Client: What chemical problem does this site pose for an antibody?

Consultant: The target is a bacterial DUF3343 domain-containing protein. Its largely helical site mixes arginines and a histidine with leucines, alanines and exposed backbone, so a binder must accommodate charge, hydrogen bonding and nonpolar surface close together. All structures and binding effects here come from computational prediction, not laboratory measurement.

Client: Here is the target sequence: MVNDQDYVAIFHSIHRVLRAEQLLKQRQVAFLLIPVPRKLTSDCGLALRIAPANLAAVFAELAGAGLLPPELYQLRGGEYVALDPEALAPSAGTT

And the starting antibody Fv: VH: QVQLQESGPGLVKPSETLSLTCAVSGYSVSSLYNLGWIRQPPGKGLEWIGSIYDDGETYYNPSLKSRVTISVDTSKNQFSLKLSSVTAADTAVYYCAGEGDNFGLFDNWGQGTLVTVSS VL: QSVLTQPPSVSAAPGQKVTISCSGSSSDIGNRFISWYQQLPGTAPKRLIYDNSKRSSGIPDRFSGSKSGTSATLGITGLQTGDEADYYCGTYGNGIISVFGGGTKLEIK

Consultant: I mark heavy-chain residues H: and light-chain residues L:, leaving target residues unprefixed. Numbering runs sequentially along each chain.

Client: Would H:F103L, in CDR-H3, leave the antibody binding any differently from the starting design?

Consultant: Yes, far more weakly, by prediction. H:Phe103 lies against Arg19, Gln22, Leu23 and Gln26 along a target helix. With leucine, no reliable binding arrangement emerges, so I can only infer that the smaller side chain covers this surface poorly.

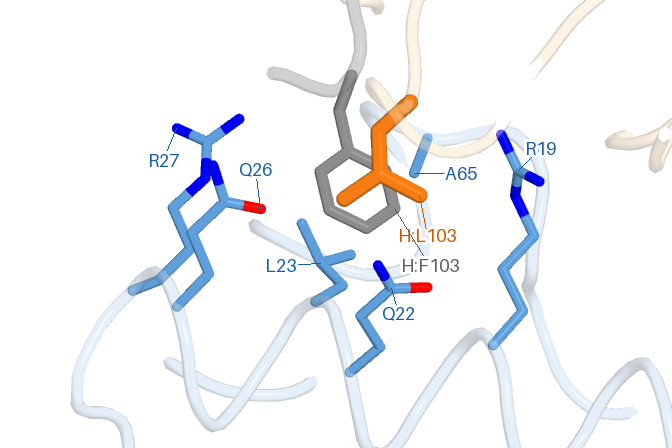
H:F103L near target Arg19, Gln22, Leu23 and Gln26, with the old side chain gray, the new one orange and target residues blue. Here and below, any dashes link polar atoms that lie close in one sampled model; the text counts only contacts that most of the models share.

Client: What is the expected effect of L:F33V, in CDR-L1?

Consultant: It is expected to diminish binding greatly. L:Phe33 rests against Arg27, Glu61, Gly64 and Ala65, and its backbone hydrogen-bonds to that of Gly64. The valine complex is too uncertain to interpret, but a short side chain probably cannot span both helices.

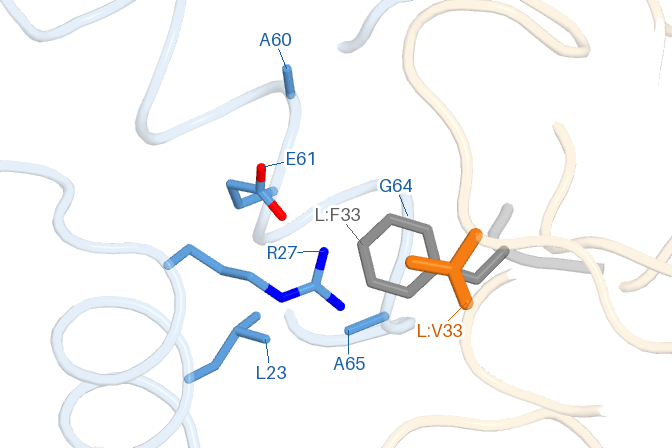
L:F33V near target Arg27, Glu61, Gly64 and Ala65.

Client: Is L:I96L, in CDR-L3, an improvement or a regression?

Consultant: A large predicted regression. L:Ile96 only grazes His15, Gly66 and Leu67, and the leucine variant cannot be placed with confidence. Such light contacts do not explain so large a loss.

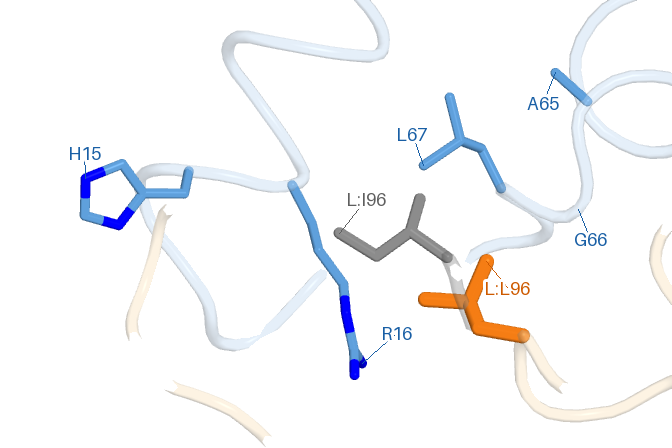
L:I96L near target His15, Gly66 and Leu67.

Client: Does H:E99G, in CDR-H3, weaken or strengthen the association?

Consultant: It weakens it sharply in the prediction. H:Glu99 forms a salt bridge with Arg19, and the glycine variant has no dependable docked position. Glycine removes the negative charge and may also loosen the loop.

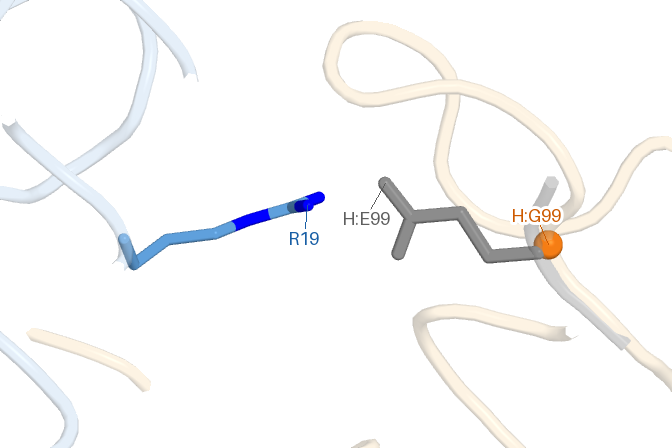
H:E99G near target Arg19, with the variant laid onto the earlier design's pose.

Client: Does the L:Y92D variant, in CDR-L3, hold the target more tightly?

Consultant: Seemingly not; its modelled grip loosens greatly. L:Tyr92 sits against Ala65, while aspartate yields no trustworthy complex. A small charged group is presumably a poor partner for alanine's methyl group.

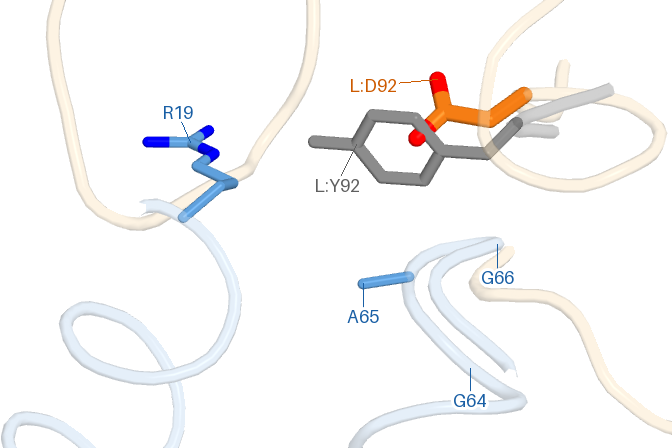
L:Y92D near target Gly64, Ala65 and Gly66, with the variant laid onto the earlier design's pose.

Client: Would L:N31V, in CDR-L1, make it bind any differently?

Consultant: Yes, more strongly, by prediction. Valine keeps asparagine's contacts with Ala63 and Pro90 and its backbone hydrogen bond to Gly64, and adds contact with Ser91. A nonpolar side chain plausibly suits the alanine and proline better. Elsewhere, H:Asp55 gains a hydrogen bond to the His15 backbone, H:Glu57 gains one to Ser13, and H:Tyr59 meets His15. This becomes the best design so far, and we carry it forward.

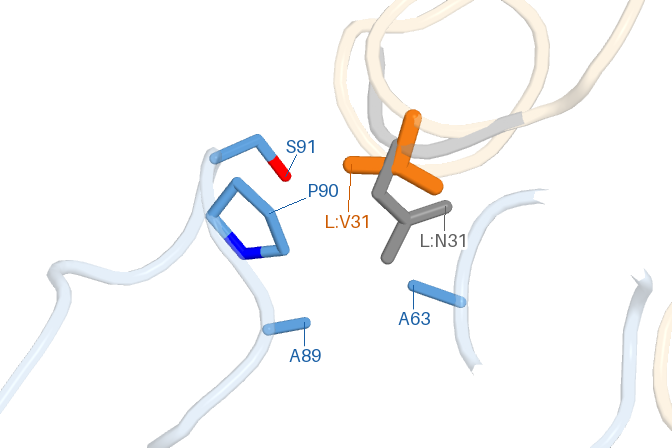
L:N31V near target Ala63, Pro90 and Ser91.

Client: What should I expect from H:Y33P, in CDR-H1?

Consultant: Essentially no effect on predicted binding. H:Tyr33 hydrogen-bonds to His15 and lies against both His15 and Arg19, whereas proline merely brushes Arg19. Hydrogen bonds from H:Asp55, H:Glu57 and H:Gly100 also disappear. The contacts do not explain why this is tolerated. We keep tyrosine.

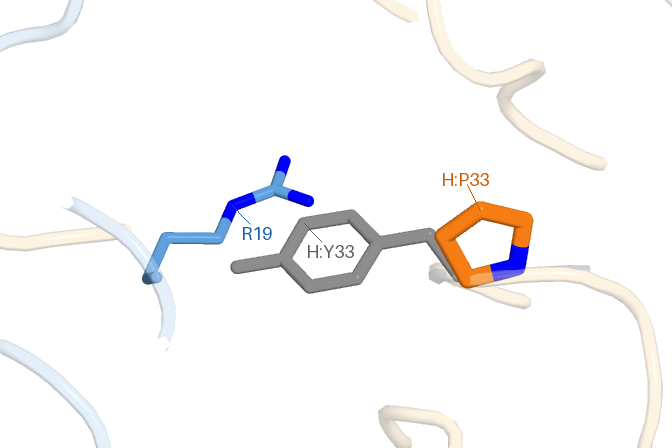
H:Y33P near target Arg19, with the old binder laid onto the new pose.

Client: Is H:F103W an improvement or a regression over the best design so far?

Consultant: A large regression in the prediction. Tryptophan retains contact with Arg19, Gln22 and Leu23, hydrogen-bonds to Gln26 and reaches Ala65 and Leu67, while L:Gly95 gains a backbone bond to Gly66. But H:Tyr33 leaves Arg19, and H:Asp55 and H:Glu57 lose their bonds to the His15 backbone and Ser13. The bigger ring may unseat the heavy chain, although H:Y33P loses those same bonds without penalty.

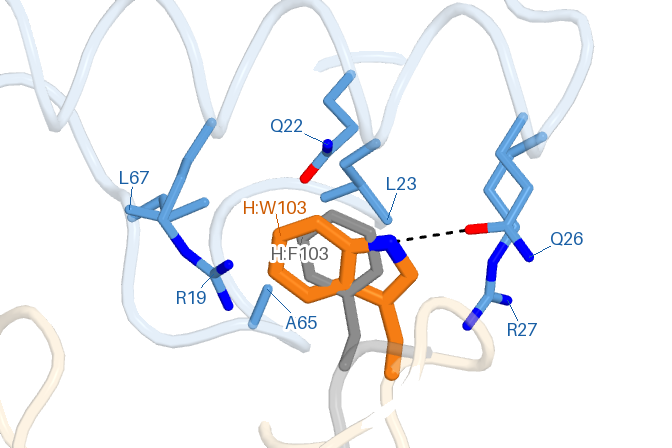
H:F103W near target Arg19, Gln22, Leu23, Gln26, Ala65 and Leu67.

Client: Does H:Y53Q, in CDR-H2, weaken or strengthen the association?

Consultant: It is predicted to weaken it greatly. H:Tyr53 rests on His15, whereas glutamine finds no lasting contact. H:Tyr33 also stops packing against His15, and the same H:Asp55 and H:Glu57 bonds vanish. I infer that the aromatic ring helps seat the histidine among these residues.

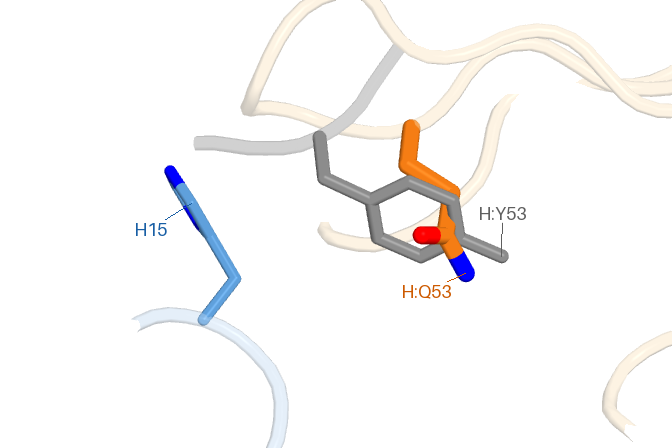
H:Y53Q near target His15.

Client: Does the neighboring H:D54H variant hold on more tightly?

Consultant: Seemingly yes; its predicted grip is firmer. H:Asp54 hardly reaches His15, while histidine settles against it. A ring probably offers the target's imidazole more surface than a short carboxylate does. This is now the best design so far, carrying L:N31V + H:D54H.

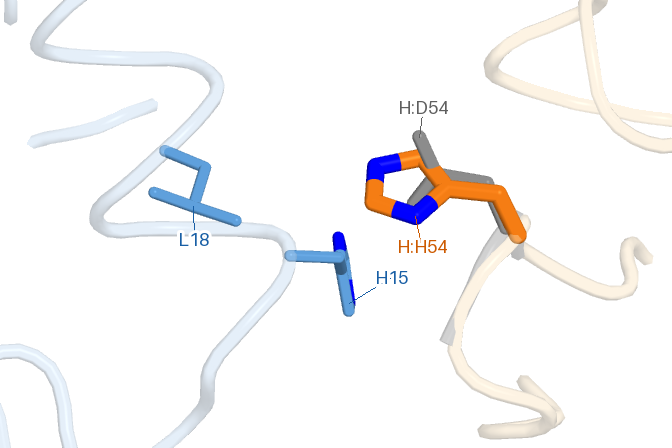
H:D54H near target His15 and Leu18.

Client: Would H:F103R bind any differently from that design?

Consultant: Yes, far more weakly in the model. Arginine loses phenylalanine's contacts along the helix and makes no stable replacements. The antibody shifts, parting H:Tyr33 from Arg19 and H:His54 from His15. A positive charge is probably unwelcome beside Arg19 and nonpolar Leu23.

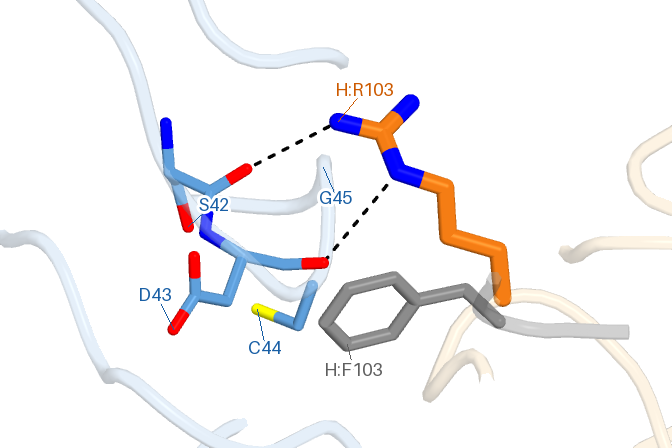
H:F103R with target Ser42, Asp43, Cys44 and Gly45, the old binder laid onto the new pose.

Client: What is the expected effect of L:F33V on this newer background?

Consultant: It is expected to diminish binding severely. Valine keeps the backbone bond and contact with Gly64, but gives up the ring's contacts with Leu23, Arg27, Glu61 and Ala65. L:Arg32 also loses its hydrogen bond to the Ala63 backbone. The ring's reach appears to matter, since the surviving backbone bond does not compensate.

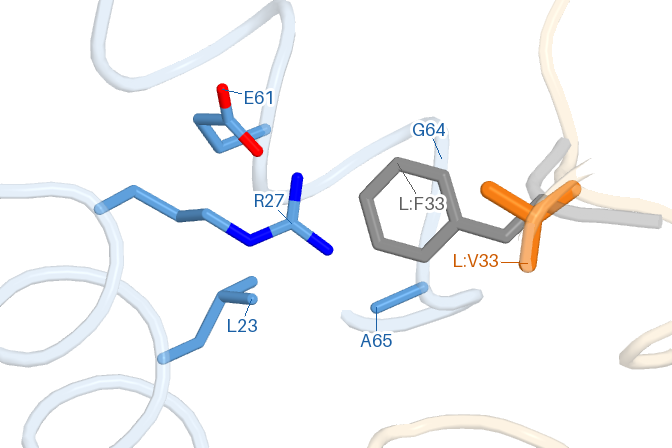
L:F33V near target Leu23, Arg27, Glu61, Gly64 and Ala65.

Client: And is L:Y92D an improvement or a regression here?

Consultant: A large computed regression. Aspartate scarcely meets Ala65, where tyrosine sits snugly. The H:Tyr33 hydrogen bond to His15, the H:Asp101 salt bridge with Arg19 and the L:Val31 contact with Pro90 all go, and L:Lys54 approaches the similarly charged Arg27. The tyrosine may therefore help position both chains.

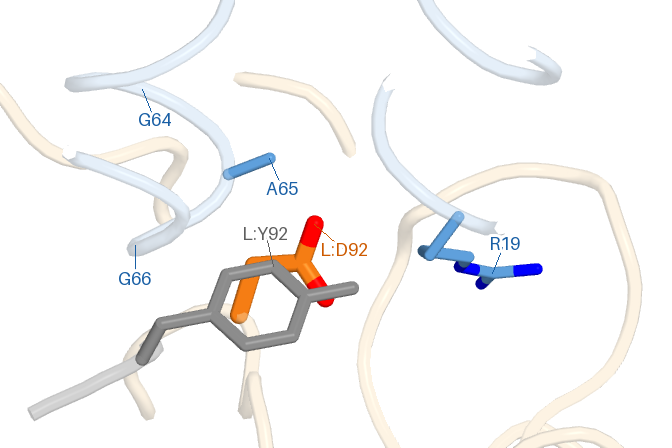
L:Y92D near target Arg19, Gly64, Ala65 and Gly66.

Client: Does L:V31I weaken or strengthen the association?

Consultant: Neither, by prediction. Like valine, isoleucine touches Ala63 and Pro90 and keeps the backbone bond to Gly64. L:Ser26 gains a hydrogen bond to the Ala92 backbone without evident benefit. Either branched nonpolar residue seems adequate, and valine stays.

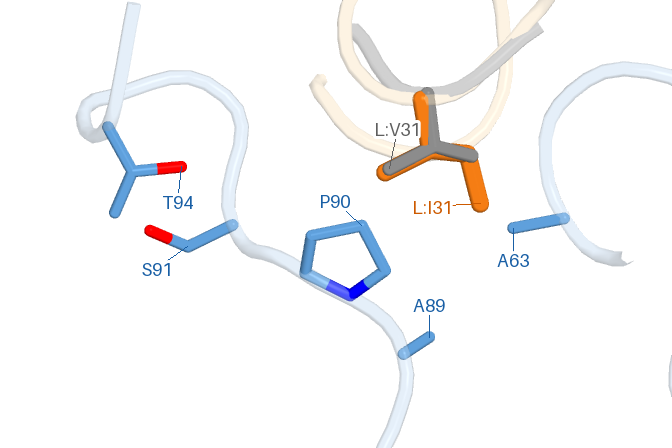
L:V31I near target Ala63, Pro90 and Ser91.

Client: Does the H:E99S variant hold on more tightly?

Consultant: Seemingly not; its predicted grip is much looser. Serine cannot reproduce the salt bridge with Arg19, and no convincing complex forms. Since both serine and glycine fare badly, glutamate's charge and reach look more important than loop flexibility alone.

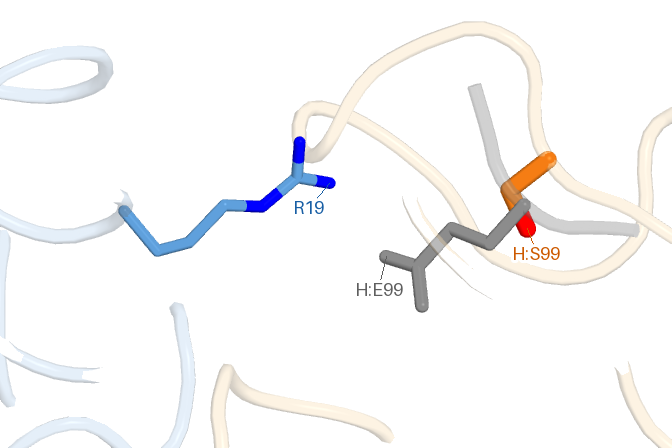
H:E99S near target Arg19, with the variant laid onto the earlier design's pose.

Client: Would H:E57D, in CDR-H2, bind any differently?

Consultant: No, essentially no differently in the prediction. H:Glu57 hydrogen-bonds to Ser13 and His15. The shorter aspartate loses those bonds but still lies against His15, suggesting that they contribute little. We retain glutamate.

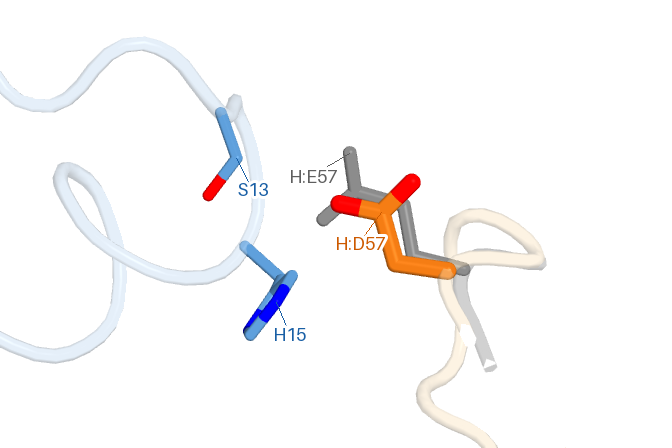
H:E57D near target Ser13 and His15.

Client: What effect do you expect from H:Y53L?

Consultant: It is expected to diminish binding clearly. Leucine does not maintain tyrosine's contact with His15. H:Tyr33 loses both its packing and its hydrogen bond there, and H:Asp55 loses its bond to the His15 backbone. Taken with the glutamine result, this suggests that the position wants a ring, and that nonpolar character alone is insufficient.

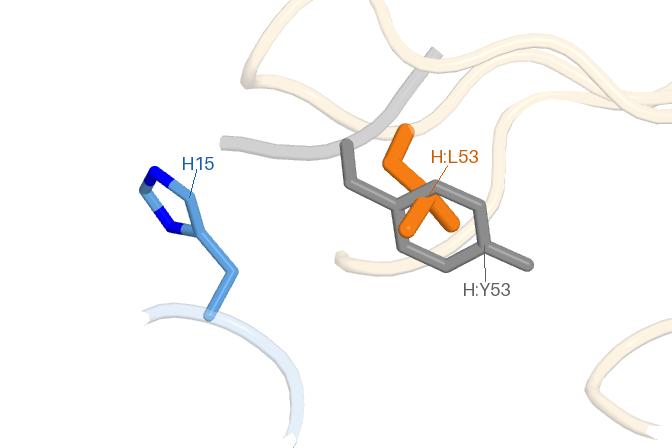
H:Y53L near target His15.

Client: Is H:F103L an improvement or a regression over the best design so far?

Consultant: A large predicted regression. Leucine touches Arg19 and Leu23 but misses phenylalanine's other partners, Gln22 and Gln26. H:Asp101 loses its salt bridge with Arg19, and L:Lys54 moves near Arg27. With smaller, larger and charged replacements all faring poorly, phenylalanine seems closely matched to this surface.

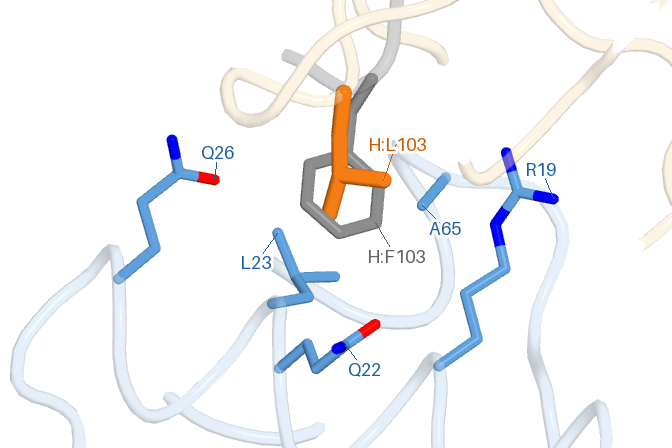
H:F103L near target Arg19, Gln22, Leu23 and Gln26.

Client: Which design comes out best overall?

Consultant: The one with L:N31V + H:D54H. It is predicted to bind far better than the start, and its interface is modelled with confidence.

Its sequence is: VH: QVQLQESGPGLVKPSETLSLTCAVSGYSVSSLYNLGWIRQPPGKGLEWIGSIYHDGETYYNPSLKSRVTISVDTSKNQFSLKLSSVTAADTAVYYCAGEGDNFGLFDNWGQGTLVTVSS VL: QSVLTQPPSVSAAPGQKVTISCSGSSSDIGVRFISWYQQLPGTAPKRLIYDNSKRSSGIPDRFSGSKSGTSATLGITGLQTGDEADYYCGTYGNGIISVFGGGTKLEIK

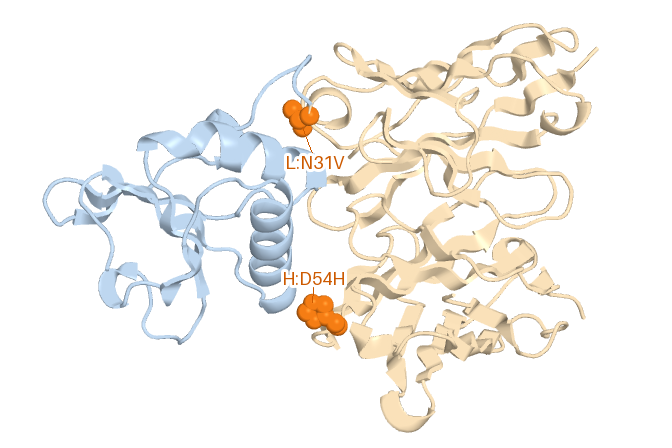
The whole final complex, with the target pale blue, the binder pale orange and side chains that differ from the start as orange spheres.

Client: What does this target want from a binder?

Consultant: The predictions favor rings around His15, with tyrosine at H:53 and histidine at H:54, and glutamate at H:99 to pair with Arg19. They favor phenylalanine at H:103 along the helix from Arg19 to Gln26, and at L:33 between Arg27 and Ala65. Tyrosine at L:92 covers Ala65, while valine or isoleucine at L:31 suits Ala63 and Pro90. Isoleucine is preferred to leucine at L:96, for unclear reasons.

They disfavor shrinking the aromatics at H:53, H:103 and L:33, putting tryptophan or arginine at H:103, placing aspartate at L:92, and removing the acid at H:99. H:33 and H:57 tolerate the substitutions tried despite losing hydrogen bonds, so a visible contact is not necessarily one that predicted binding depends on.